A methionine in a surface loop, with a proline and a tyrosine close by, marks the centre of this site on the target, a NusG-like N-terminal domain-containing protein. A strand carrying a lysine lies to one side and a largely hydrophobic helix face to the other.

Target sequence: MKWFAIKTKAKNEFKARDFFSSFDVESYVPFFKTKRVWSDRVKKINSPAMPGYAFFKLNKLDYNLINLNPYTKSVVKDTNGMPAVITENEISVLKNYLNGVGTNDKFFNCDVGEKVKIISGPMIYKNGVVEKINNKTVTITLKSLNIKVVINKGDLIAA

Starting minibinder, 65 residues: GVEKYLREYREIRGSAFFLELNEFFDRVWSEIAEDESKSEAERDRNFLVMFREFFQALEELAASQ

Predicted structure:
């Protein structure tokens, strides 16, 4: 079993994954998890971390199956023109780091300048703008109070 | 080419902010995937070079934890 990559049609990375899964082909799309506040609940949304690409695992390359996927644009090839092989270790590192395994130092997926909302602690429900992002914390400006606070990444959600 | 991405990457890597690296690579993947001025082979080569750099950046972050 070897991993390979395709270039997908734009914004169809998860659909390409789902197509492969329907044929029992192990597939992977790197993604970030985000939290979004809706009126009465927090909703989790997945966003591609590598837009335009998806990975899949096969014993041998099957171009008929790959090209049957309506979301495939092409197979990524190495300098020899052969399908580039992605190592199991590379996929493992991507999965362990990008999909978040429930630790407080995983990816915070809001950019500097974006709006966030605090979801725990004494500043709960305050809205702010991201000023600086550190390993485990984020400095945000609370516009209503015109102050800067340092908040754990796990206590913020995109607004 | 890929040379401009590598120069920008080296500057960001000195900053130690993972979100800046994610923003950079998110832009890179989109630009490589959608650059119709490049051949498929050029896009694939650019992708593989930057994928290996991205993988190395993730390994370094994992080791620092």
């Amino acid at each position: 079993m070897k991993w390979f990559a395709i270039k997908t049609k734009a914004k169809n990375e998860f659909k390409a994954r789902d197509f492969f899964s329907s044929f029992d082909v192990e597939s992977y799309v790197p993604f970030f998890k985000t939290k979004r506040v809706w009126s009465d609940r927090v909703k989790k949304i997945n966003s591609p971390a590598m837009p335009g690409y998806a990975f899949f695992k096969l014993n041998k390359l099957d171009y008929n199956l790959i090209n049957l996927n309506p979301y495939t644009k092409s197979v990524v090839k190495d300098t020899n023109g052969m399908p580039a092989v992605i190592t199991e270790n590379e996929i493992s590192v991507l999965k362990n780091y990008l999909n978040g395994v429930g630790t407080n130092d995983k990816f915070f997926n809001c950019d500097v300048g974006e709006k966030v909302k605090i979801i725990s602690g004494p500043m709960i429900y305050k809205n702010g703008v991201v000023e600086k992002i550190n390993n485990k914390t984020v400095t945000i400006t609370l516009k209503s109070l015109n102050i800067k606070v340092v908040i754990n990444k796990g206590d913020l959600i995109a607004a | 080419g890929v040379e401009k991405y590598l120069r920008e990457y080296r500057e960001i890597r000195g900053s130690a902010f993972f979100l800046e690296l994610n923003e950079f690579f998110d832009r890179v993947w989109s630009e490589i995937a959608e650059d119709e001025s490049k051949s498929e082979a050029e896009r694939d080569r650019n992708f593989l070079v930057m994928f290996r750099e991205f993988f190395q950046a993730l390994e370094e972050l994992a080791a620092s934890q």

The binder covers the site with its second and third helices, gathering its Trp29, Phe47, Phe51 and Phe54 around that methionine, the target's Met50. All the structures and outcomes here are computed predictions, and none has been checked by experiment. Each mutant is made from the current lead, initially the starting design, and compared with it.

Leu48Met changes a residue in the binder's third helix that rests on the target's Val76 and Ala84. Computed binding stays about level, and the mutation is not kept. Methionine also reaches the target's Ile86, but the binder shifts and loses contacts with target residues Phe32, Pro51 and Tyr97, which may cancel the gain.

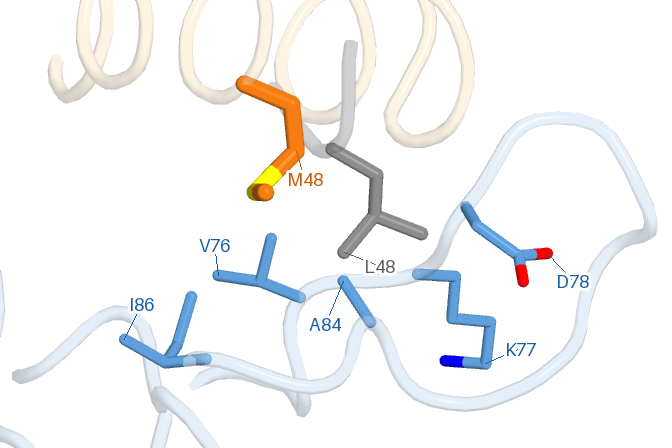
Leu48Met near the target's Val76, Ala84 and Ile86, with the old side chain gray, the new one orange and target residues blue. Dashes in these pictures mark polar contacts in a single prediction; some don't hold up in repeat predictions, and the text doesn't count them.

In the second helix, Asp26Ala removes a carboxylate lying against the target's Pro51. This mutant is predicted to bind far more tightly and becomes the current lead. Alanine only grazes the target's Phe32, Ala49 and Pro51, while the binder's Ser30 settles onto that proline. The likely benefit is that a charged group no longer has to shed water against a nonpolar patch.

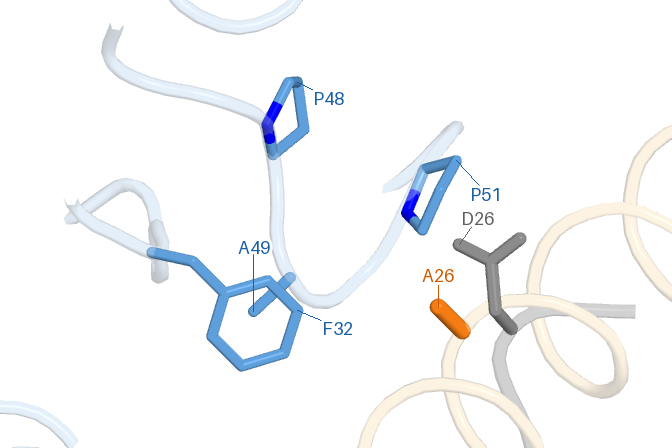
Asp26Ala beside the target's Phe32, Ala49 and Pro51.

Phe17Met alters a binder loop residue that just brushes the target's Phe107. The mutant scores about the same as the current lead and is set aside. Methionine finds no steady partner and the pose shifts, so the ring was probably contributing little.

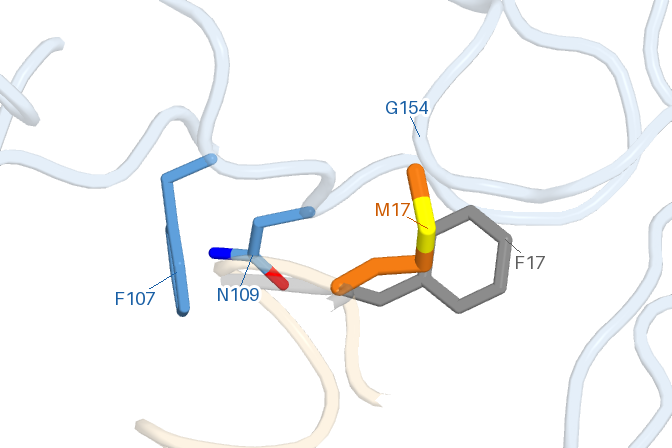
Phe17Met with the target's Phe107, Asn109 and Gly154.

Trp29Phe shrinks a second-helix aromatic that covers the target's Met50, Pro51 and Tyr53. Computed binding goes up, and the mutation is carried forward. Phenylalanine keeps the methionine and tyrosine but lets go of the proline, and the binder's Leu19, Glu23 and Ala26 now lie against the target's Phe32. The smaller ring may let the whole helix seat more closely.

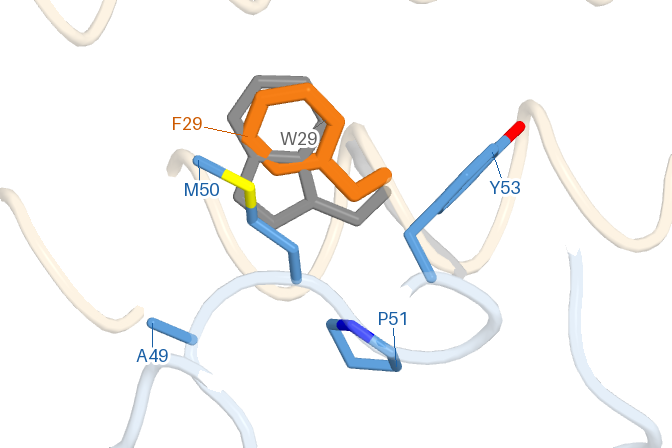
Trp29Phe by the target's Met50, Pro51 and Tyr53, with the old binder laid onto the new pose.

Asp44Ile replaces a third-helix aspartate that forms a salt bridge with the target's Lys7, rests on its Val76 and hydrogen-bonds to the backbone of its Lys77. The mutant scores far below the current lead, so aspartate stays. Isoleucine meets the target's Met50, Tyr53, Phe55 and Val76, but with the binder in a different pose. This suggests that the carboxylate's polar bonds hold the helix in register.

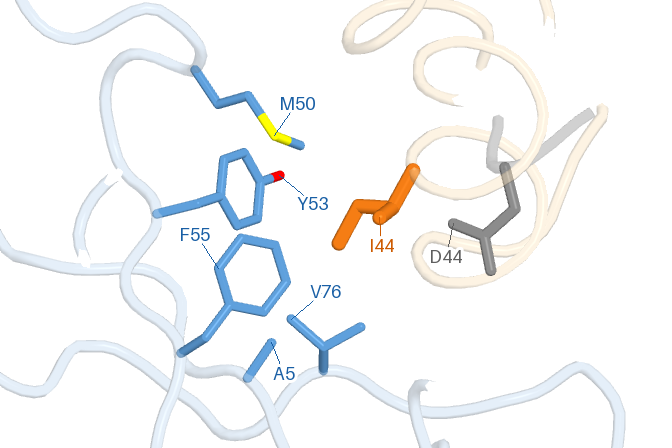
Asp44Ile among the target's Met50, Tyr53, Phe55 and Val76, with the old binder superposed on the new pose.

Leu19Lys puts a charge where the binder's second helix leans on the target's Phe32. Predicted affinity hardly moves, and leucine is retained. Lysine makes no lasting contact with the target, so this peripheral packing seems dispensable.

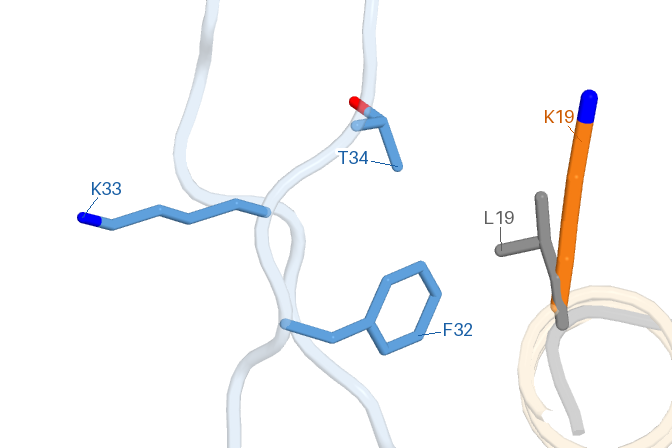
Leu19Lys near the target's Phe32, Lys33 and Thr34.

Asp44Trp puts a large aromatic in place of the aspartate that engages the target's Lys7, Val76 and Lys77. It is expected to reduce affinity sharply and is dropped. Tryptophan lies along the target's Val76 and Lys77 and hydrogen-bonds to the backbone of its Val75. Apparently that cannot replace the salt bridge and the original backbone bond.

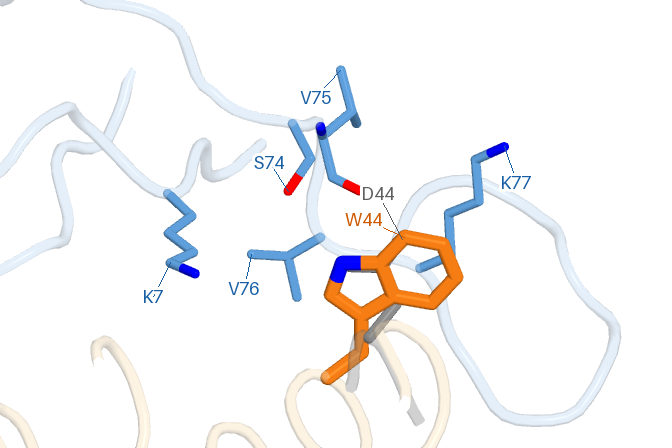
Asp44Trp with the target's Lys7, Val75, Val76 and Lys77.

Asn22Pro changes a residue early in the second helix that touches the target's Phe32. Computed binding is essentially unchanged, and so is the current lead. Proline keeps that contact and adds the target's Phe107, but the pose shifts and the binder's Phe18 and Leu19 lose packing, perhaps an even trade.

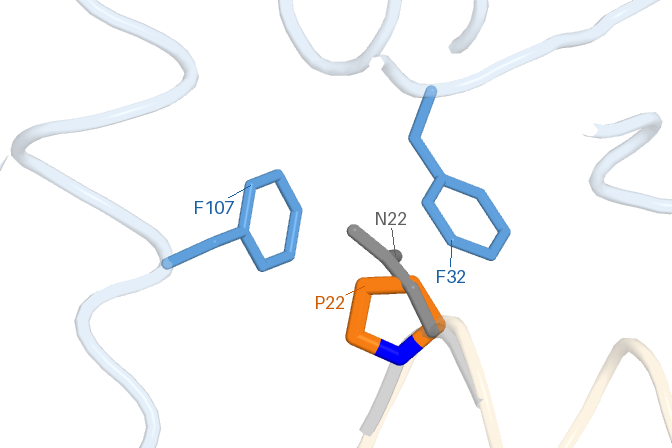
Asn22Pro by the target's Phe32 and Phe107, with the old binder overlaid on the new pose.

Phe29Leu takes away the ring that sits on the target's Met50 and Tyr53. The two designs score about alike, and phenylalanine remains. Leucine holds on to the methionine alone, with some contacts rearranged elsewhere. Taken with the tryptophan result, this suggests that moderate hydrophobic bulk matters more here than aromaticity.

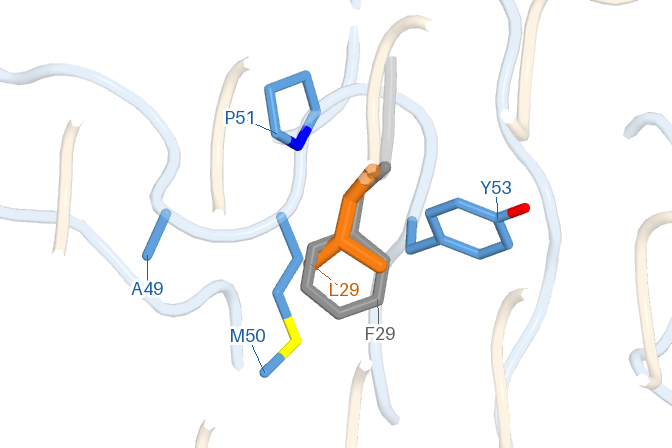
Phe29Leu beside the target's Met50, Pro51 and Tyr53.

In the binder's third helix, Phe55Leu replaces a ring lying on the target's Glu90 and Val93. The mutation is predicted to stabilize the complex and joins the current lead. Leucine keeps both contacts and adds the target's Leu94, while the binder's Glu59 comes to rest on the target's Val93. A smaller, branched side chain probably fits better between the two helices.

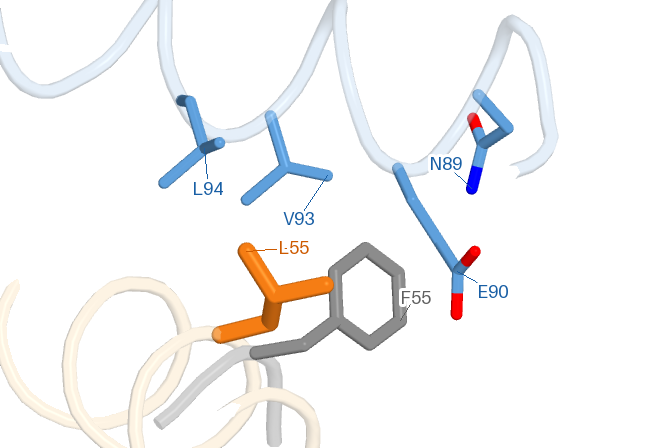
Phe55Leu against the target's Glu90, Val93 and Leu94.

One turn away, Arg52Ile removes an arginine that pairs with the target's Glu90. This mutant is predicted to bind more weakly, so arginine is kept. Isoleucine scarcely reaches the glutamate, and the lost salt bridge is the simplest explanation, although some packing on the target's Phe32 goes too.

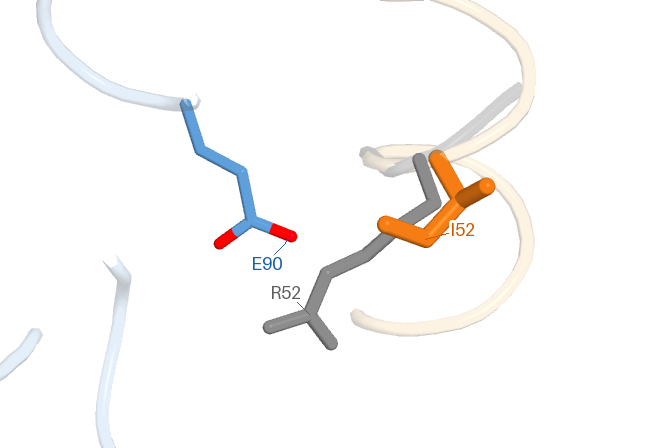
Arg52Ile opposite the target's Glu90, with the old binder laid onto the new pose.

Ser30Ala removes the hydroxyl from a second-helix residue touching the target's Pro51. No real change in affinity is expected, and serine stays. Alanine sits on the same proline, which implies that the hydroxyl adds little.

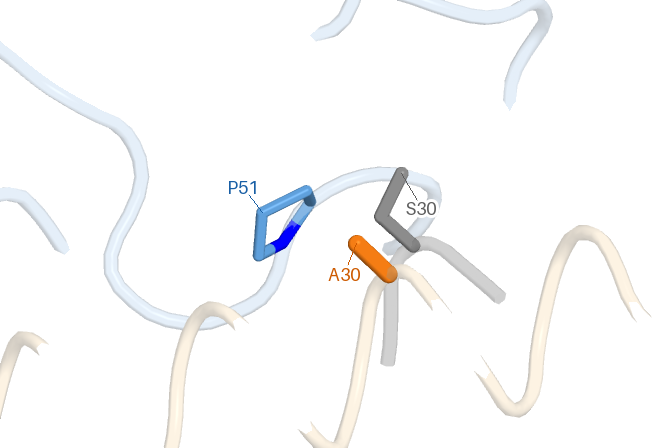
Ser30Ala next to the target's Pro51.

Arg43Ile exchanges a third-helix arginine that only skims the target's Tyr53. The mutant scores level with the current lead and is not adopted. Isoleucine makes glancing contact with the target's Lys7 and Tyr53, so neither side chain appears engaged enough to matter.

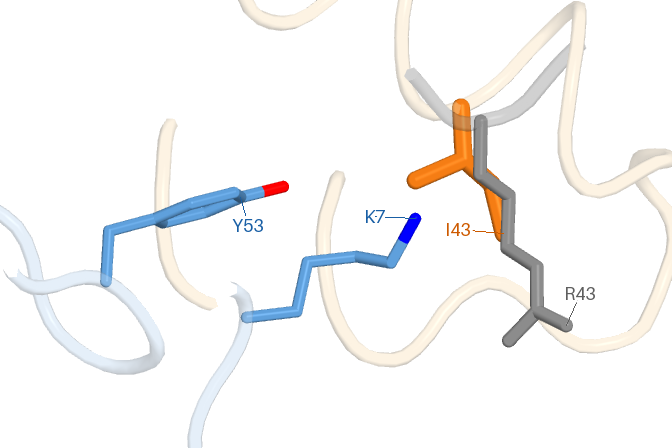
Arg43Ile near the target's Lys7 and Tyr53.

Near the binder's C-terminus, Leu61Lys changes a leucine that has no steady target contact in the current lead. The mutant scores above that design and takes its place. Lysine has no steady partner either, though the binder's Asn22 gains a hydrogen bond to the backbone of the target's Leu98. A charged residue may suit an exposed helix end, but the local contacts do not explain the gain.

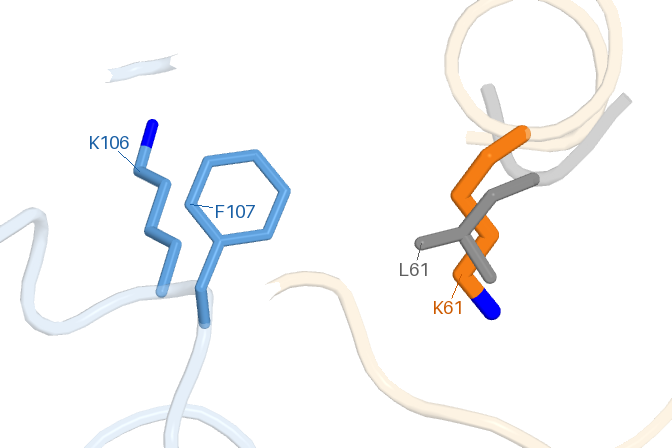
Leu61Lys with the target's Lys106 and Phe107.

Ala26Arg puts a long, charged side chain where alanine now nestles against the target's Phe32, Ala49 and Pro51. Computed binding goes down, and alanine is retained. Arginine keeps those neighbours and hydrogen-bonds to the backbone of the target's Pro48, but the binder's Asn22, Glu23 and Arg45 lose contacts. As with aspartate, the patch seems to prefer something small and uncharged.

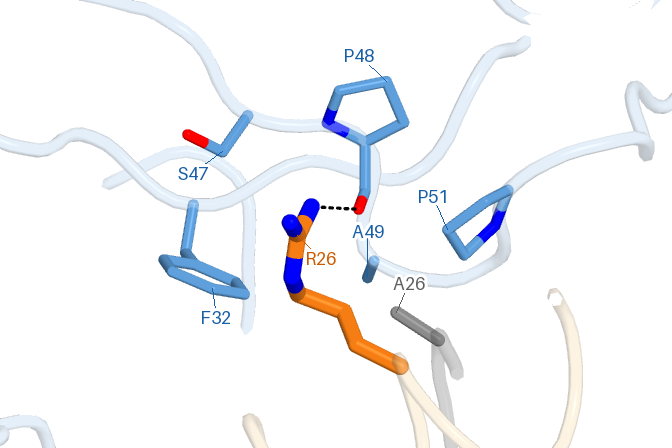
Ala26Arg among the target's Phe32, Pro48, Ala49 and Pro51.

Phe54Gly removes a third-helix ring that presses on the target's Ala49, Leu94 and Leu98. It is predicted to destabilize the complex severely and is discarded. Glycine makes no steady contact, presumably leaving a cavity in the hydrophobic centre, and its flexibility may also loosen the helix.

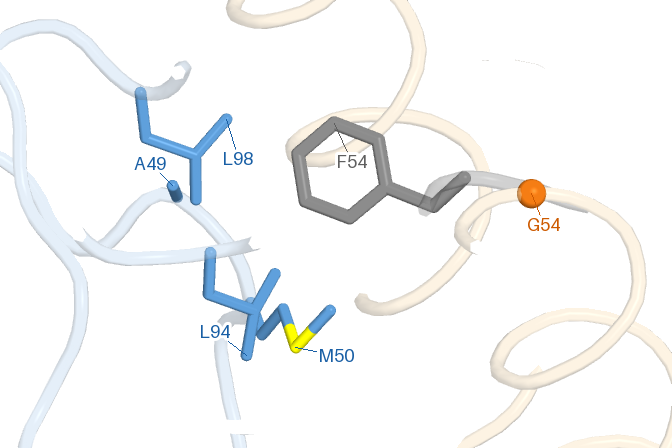
Phe54Gly by the target's Ala49, Met50, Leu94 and Leu98.

Leu48Val shortens the side chain resting on the target's Val76 and Ala84. Computed binding holds steady, and the current lead stands. Valine only just reaches those residues. Since methionine is also neutral here, the exact fit appears unimportant.

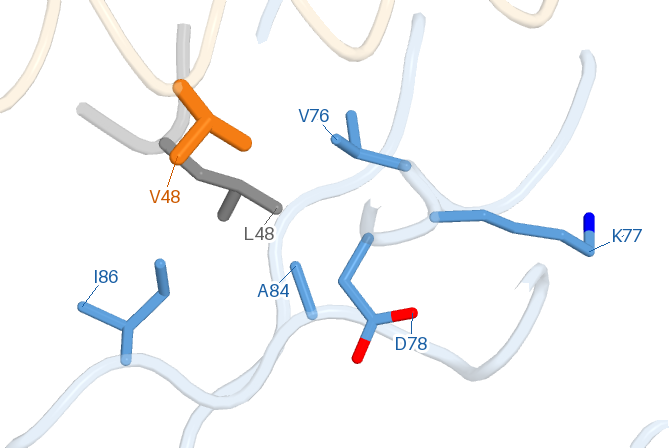
Leu48Val near the target's Val76, Ala84 and Ile86.

Asp44Val swaps the aspartate that meets the target's Lys7, Val76 and Lys77 for a nonpolar residue of similar size. The mutant is predicted to bind far more weakly and is not kept. Its pose is too uncertain for contacts to be read, but the outcome matches those for isoleucine and tryptophan and points again to the missing carboxylate.

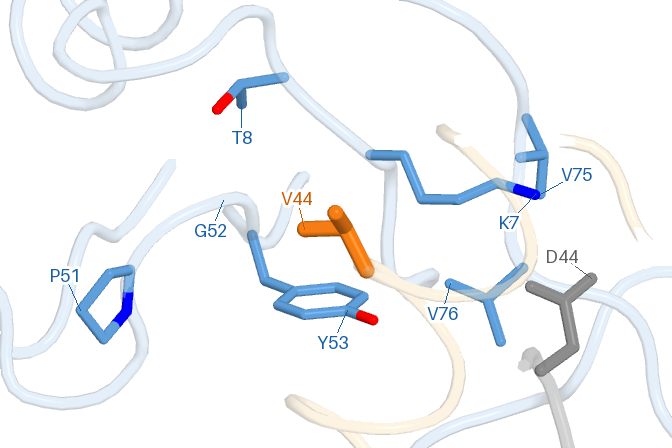
Asp44Val laid onto the earlier design's pose, near the target's Lys7, Tyr53 and Val76.

The best design overall is Asp26Ala+Trp29Phe+Phe55Leu+Leu61Lys. It scores far above the starting design, and its interface is predicted with confidence.

Final sequence: GVEKYLREYREIRGSAFFLELNEFFARVFSEIAEDESKSEAERDRNFLVMFREFLQALEEKAASQ

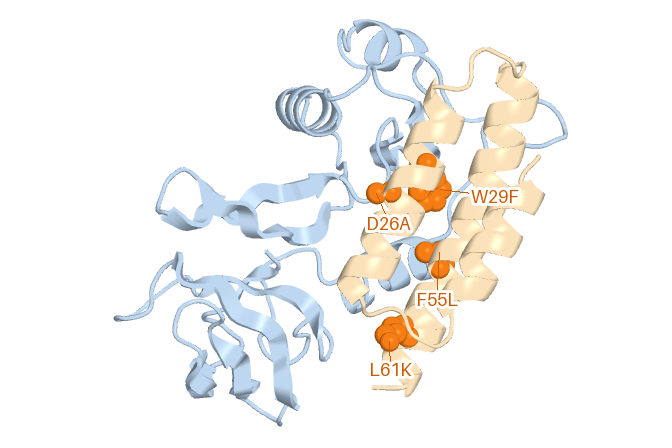
The whole final complex, with the target pale blue, the binder pale orange and the side chains that differ from the start as orange spheres.

The predictions favor a binder with a hydrophobic centre held between charge pairs. Its Phe29, Phe47 and Phe51 surround the target's Met50, while its Phe54, Leu55 and Leu58 cover the target's Val93, Leu94, Tyr97 and Leu98. Binder position 54 needs its hydrophobic bulk, whereas the roles of 47, 51 and 58 are read from the modelled structure alone. Larger is not always better, since phenylalanine or leucine suits binder position 29 more than tryptophan does, and leucine is preferred to phenylalanine at 55.

Among the polar contacts, the models most strongly favor aspartate at binder position 44, facing the target's Lys7 and the backbone of its Lys77, followed by arginine at 52, opposite the target's Glu90. Binder position 26 does best small and uncharged, and 61 does better with lysine than with leucine, for unclear reasons. Binder positions 17, 19, 22, 30, 43 and 48 tolerate the substitutions tried. The changes to avoid, on these predictions, are replacing either of those salt-bridging residues with a hydrophobic one, pushing a charge against the target's Pro51 patch, and hollowing out the hydrophobic centre.